A nanobody against a LuxR family transcriptional regulator

The surface that this nanobody covers on its target, a LuxR family transcriptional regulator from Actinomycetes, runs from a set of strands, past the end of a helix, to a loop near the C-terminus. The strands mix hydrophobic side chains with threonines and arginines, while the loop offers prolines, backbone groups and an aspartate. All structures and binding effects here are computed rather than measured, and may be mistaken.

Target sequence: MSVVTTSITASSTAAARTGAGPASRSVRTGAAAGRRRTYTAHTSPDVTITAAEAEFAGQFGSSPGEICGRALCDLLQASPPVRLRHRFTDLSEGRTNWFTERVTGRDGNGRDFSAVMTATAVTGPAGPAGLVILLRPLGEAPVPRPCEPTLSELDARVLEGVAGGASTVQLAARVYLSRQGVEYRVGQLLRRFEAPNRPALVARAHAMGLFAPGQWPPQVLPDFIA

Starting nanobody: EVQLLESGGGEVQPGGSLRLSCAASGSTFGILADSWYRQAPGKQREWVSTISRRGRTLYAESVKGRFTISRDNAKNTLYLQMSSLRAEDTAVYYCARLVRPPDLGGIPYMYWGQGTLVTVKP

Numbering runs sequentially along each chain, without an antibody scheme. The binder's CDR3 lies across the strands and helix end, while CDR1, CDR2 and part of the framework meet the loop. Each candidate makes one substitution in the template, the best binder design so far.

The first candidate is G106→N in CDR3, where glycine only grazes target P146. The variant is predicted to bind about as tightly as the template, which is kept. Asparagine rests against P146, but this contact seems to add little.

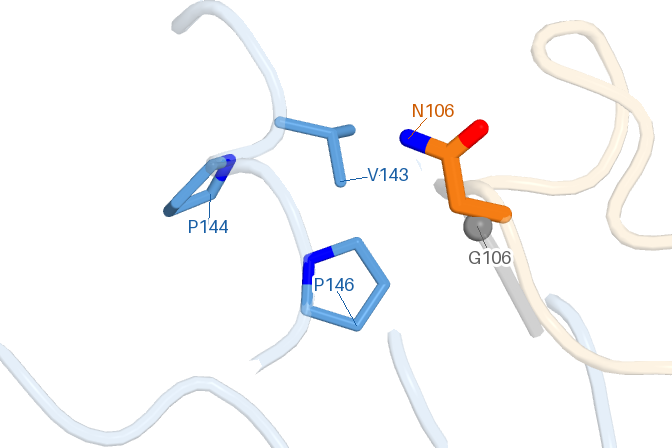
G106→N, with the old residue in gray, the new in orange and target V143, P144 and P146 in blue. Dashes in these pictures mark polar contacts in a single prediction; the discussion ignores those that don't recur across predictions.

G105→L replaces the neighboring glycine, which brushes target L138 and P146. This variant is a stronger predicted binder and becomes the template. Leucine lies against V116, R136 and L138 on the target's strands, probably burying surface that glycine leaves uncovered.

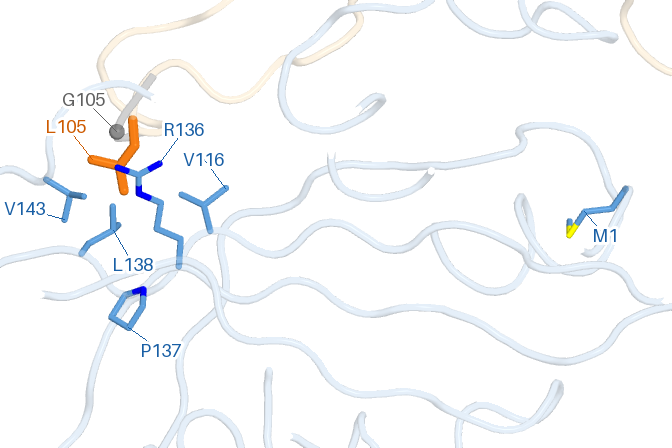
G105→L with target V116, R136, P137 and L138.

Y109→E changes a CDR3 tyrosine that hydrogen-bonds to R87 in a target helix. Versus the template, the variant is expected to be much the weaker binder, and it is dropped. It has no reliable modelled placement. Glutamate might seem a good partner for arginine, but its charge apparently cannot replace the ring's reach and bulk.

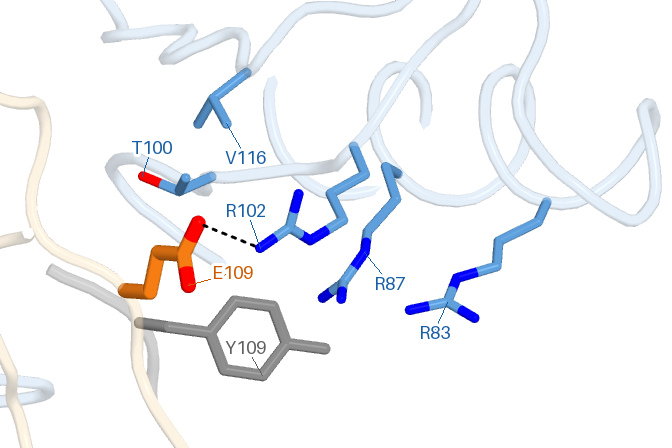
Y109→E with target R83, R87, T100 and R102.

R54→K alters a CDR2 arginine that lies against target D223 and hydrogen-bonds to it through the backbone. Predicted binding is about as tight as before, so the template stands. Lysine keeps both interactions, suggesting that neither needs arginine's guanidinium group.

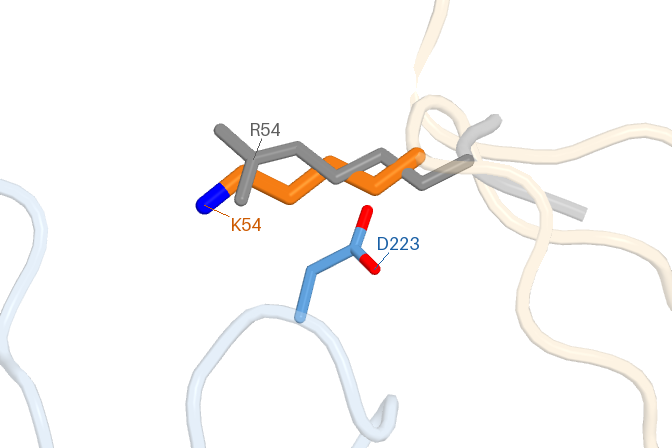
R54→K beside target D223.

R53→N changes the adjacent arginine, whose backbone also bonds to target D223. The variant is a far weaker binder in the prediction and is set aside. The backbone bond survives, but the nanobody shifts and its L98 loses contact with target W98. Arginine's charge may help orient CDR2, though the local contacts do not explain so large a loss.

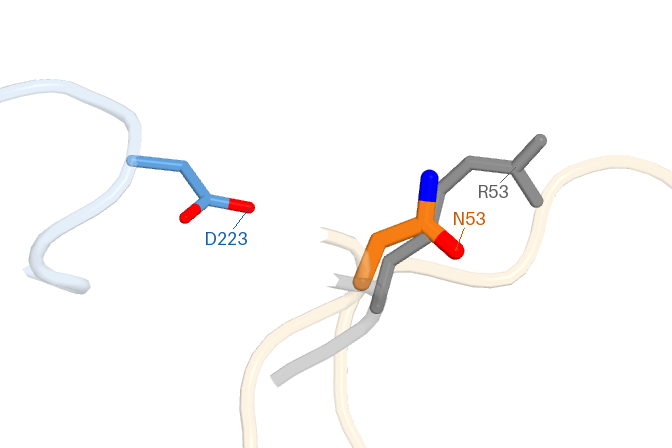
R53→N beside target D223.

R100→F replaces a CDR3 arginine that hydrogen-bonds to the backbone of target M208, at the helix end. Against the template, the variant is computed to be far weaker, and arginine stays. No dependable pose emerges. A likely cause is that phenylalanine's side chain cannot donate that bond.

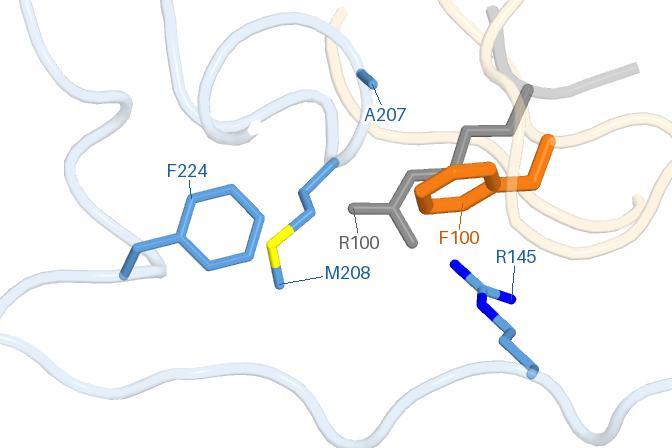
R100→F with target A207, M208 and F224.

P108→L changes a CDR3 proline nestled against target W98, A207, M208 and G209, with its backbone bonded to target T100. The variant is predicted to bind much less tightly than the template and is discarded. Its position on the target is uncertain, but leucine may be too large for this junction of strand and helix.

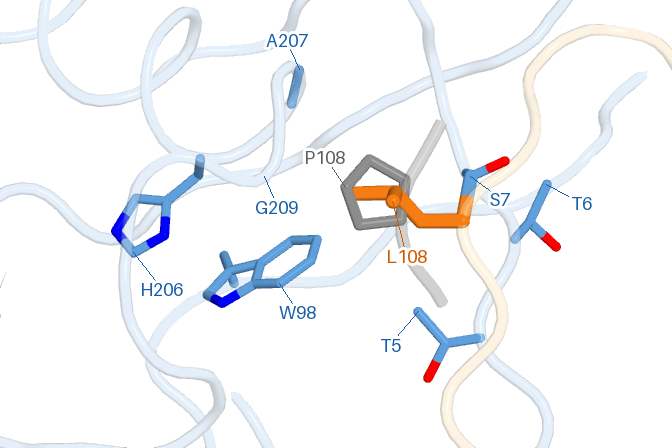
P108→L with target W98, H206, A207 and G209.

R100→G removes the binder side chain that bonds to the backbone of target M208. This is a much weaker predicted binder, and the template is unchanged. The complex cannot be modelled with confidence. Since glycine adds no bulk, the missing arginine is a likelier cause than crowding.

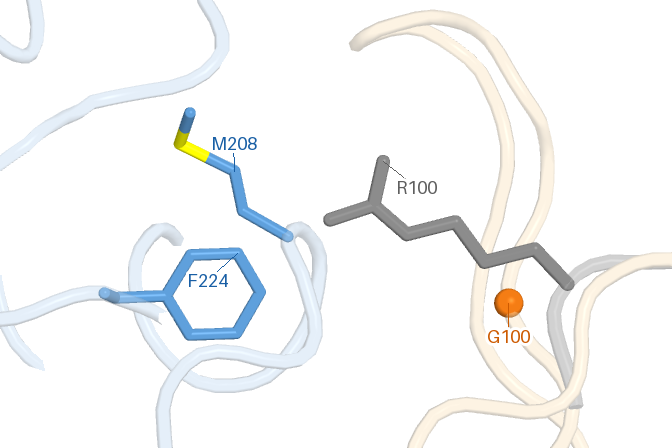
R100→G laid onto the template's pose, with target M208 and F224.

A33→W enlarges a CDR1 alanine that touches target L221. Relative to the template, the variant is expected to be far weaker and is not kept. It finds no convincing pose, plausibly because an indole ring cannot fit where a methyl group already meets the target loop.

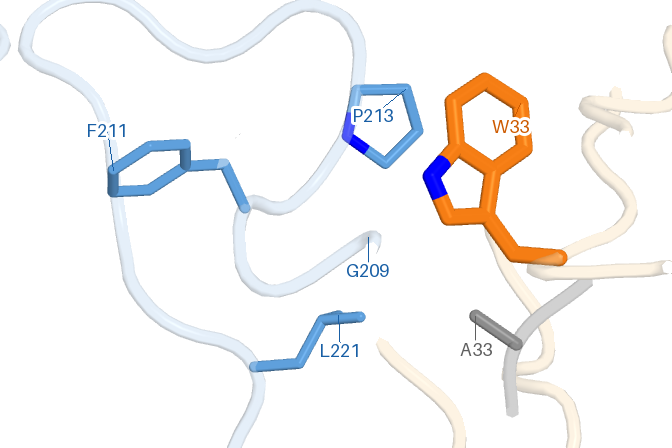
A33→W with target G209, F211, P213 and L221.

S52→R replaces a CDR2 serine that hydrogen-bonds to target D223. The variant is computed to bind much less tightly, so serine remains. No trustworthy contacts can be assigned. Although arginine complements aspartate in charge, it is probably too long for a site that a short hydroxyl side chain already spans.

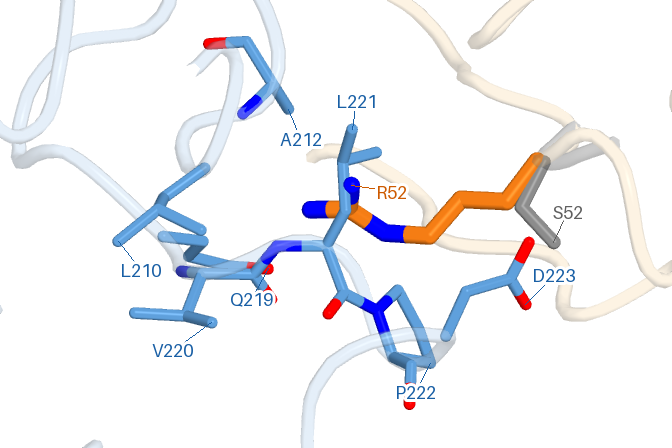
S52→R laid onto the template's pose, with target L221, P222 and D223.

T50→D alters a CDR2 threonine at the fringe of target A212 and L221. The variant is a far weaker predicted binder and is passed over. Its binding geometry is unresolved, but a carboxylate beside these nonpolar residues may lose water without gaining a partner.

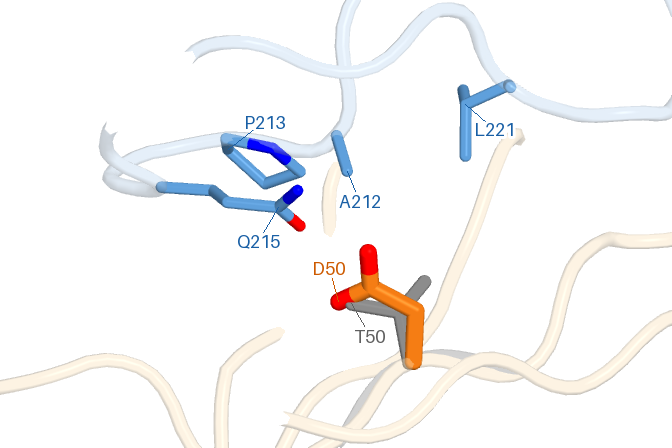
T50→D laid onto the template's pose, with target A212, P213, Q215 and L221.

R100→I puts a branched hydrocarbon in place of the arginine bonded to target M208. Versus the template, it is predicted to be much the weaker binder and is rejected. Again there is no reliable pose. Aromatic, minimal and aliphatic replacements fare alike, pointing to a need for arginine's hydrogen bonding or charge.

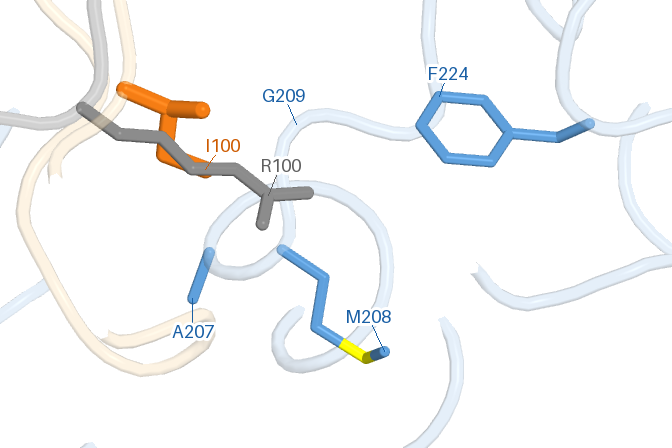
R100→I with target A207, M208, G209 and F224.

R56→K changes a CDR2 arginine resting on target P222. The variant binds about as tightly in the model, and the template is retained. Lysine rests on the same proline, which presumably accepts either long aliphatic stem.

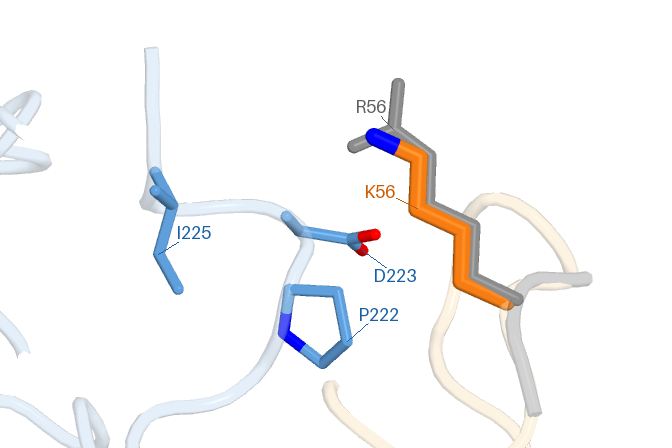
R56→K with target P222, D223 and I225.

I107→F replaces a CDR3 isoleucine that contacts target V116 and R136. The variant is a stronger predicted binder and becomes the template, now carrying L105 and F107. The ring keeps those contacts and adds target T100, M117, T118, L134 and A207, apparently filling a hollow that isoleucine only partly occupies. Nearby, binder L104 meets target R102 and the backbone of binder L105 bonds to target R136, while binder P108 loses touch with target M208.

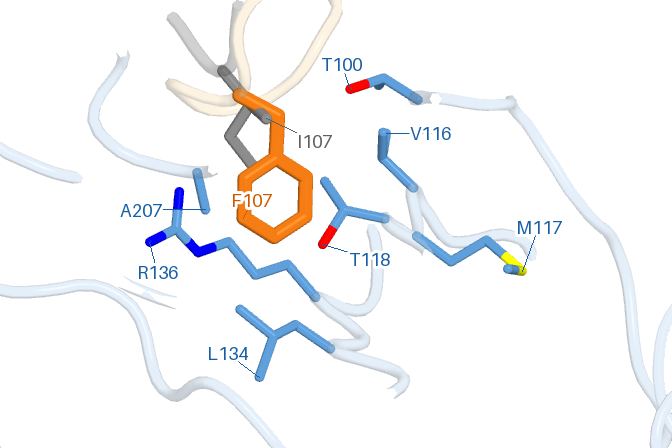
I107→F with target T100, V116, M117, T118, L134, R136 and A207.

R54→K returns on this template, where the arginine still touches target D223 and bonds to it through the backbone. The variant is expected to be about an equally good binder and is not adopted. Lysine again preserves both interactions, consistent with the backbone doing much of the work.

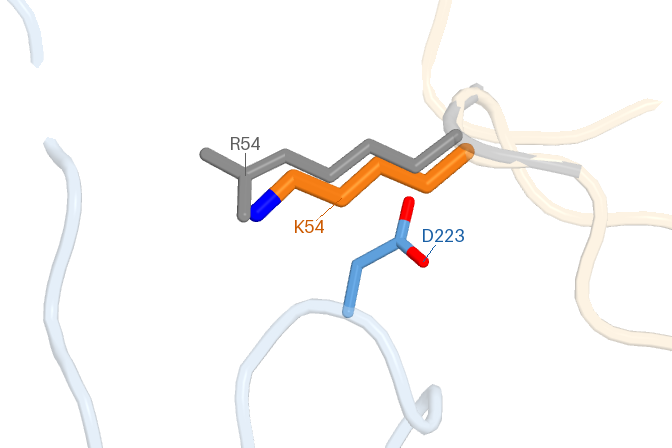
R54→K with target D223.

P108→A shrinks the CDR3 proline, which now contacts target W98, A207 and G209 and keeps its backbone bond to target T100. The variant is predicted to bind more tightly, so A108 joins L105 and F107 in the template. Alanine retains the W98 contact and T100 bond, and forms a backbone-to-backbone hydrogen bond with A207. The likely reason is that alanine has the amide hydrogen that proline lacks, without the bulk of leucine. Binder Y37, L98 and R100 also gain packing against target P213, G209 and M208, respectively.

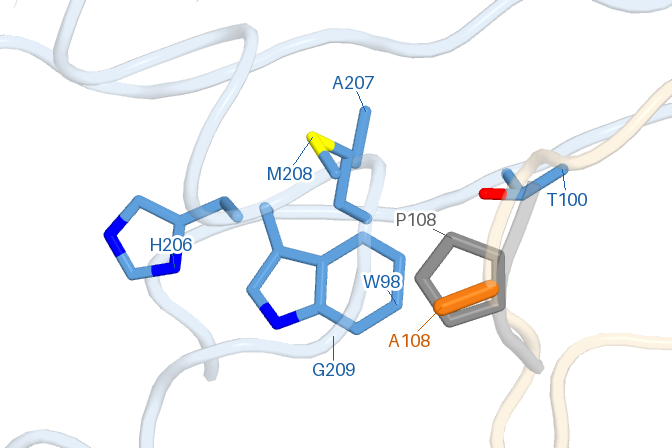
P108→A with target W98, T100, A207 and G209.

L104→F changes a CDR3 leucine lying on target R102 and V116. In predicted binding, the variant is little different from the template, which keeps leucine. The ring additionally reaches target T100, and binder F107 picks up target T38, but binder Y109 loses a hydrogen bond to target R83. These changes may roughly cancel.

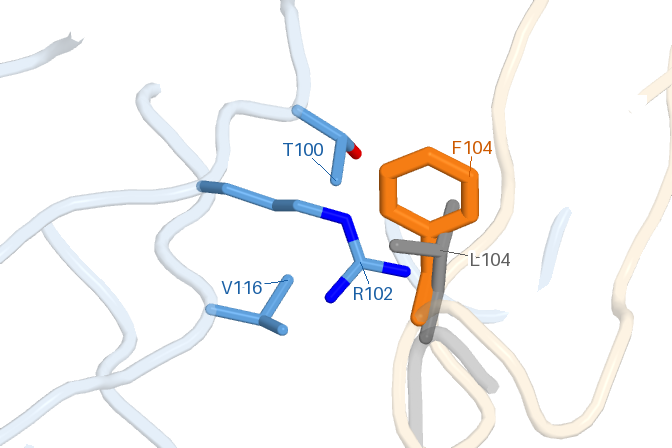
L104→F with target T100, R102 and V116.

The best design overall is G105→L + I107→F + P108→A. It has a confidently modelled interface and is predicted to bind far better than the starting nanobody.

Final sequence: EVQLLESGGGEVQPGGSLRLSCAASGSTFGILADSWYRQAPGKQREWVSTISRRGRTLYAESVKGRFTISRDNAKNTLYLQMSSLRAEDTAVYYCARLVRPPDLLGFAYMYWGQGTLVTVKP

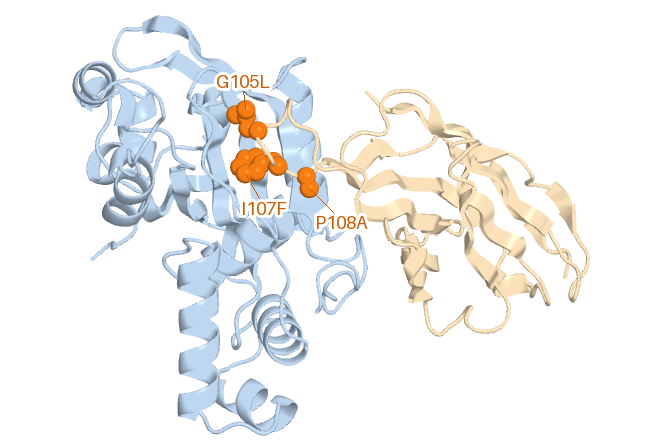
The whole final complex, with the target in pale blue, the binder in pale orange and the side chains from G105→L + I107→F + P108→A as orange spheres.

On this target, the predictions favor a CDR3 that covers the strands with hydrophobic side chains: leucine at binder position 105 over target V116, R136 and L138, and phenylalanine at 107 reaching target T118 and L134. At the helix end, they favor a small residue with a free backbone amide at binder 108, facing target A207, and arginine at binder 100, bonded to target M208. Tyrosine is preferred to glutamate at binder 109, while the extra contacts tried at 104 and 106 bring no clear gain.

Along the target's L221 to D223 stretch, the predictions favor keeping the binder's small A33 and S52, its uncharged T50 and its R53, with either arginine or lysine at 54 and 56. They disfavor bulk at binder positions 33, 52 and 108, acidic side chains at 50 and 109, and uncharged replacements of the kinds tried at 53 and 100.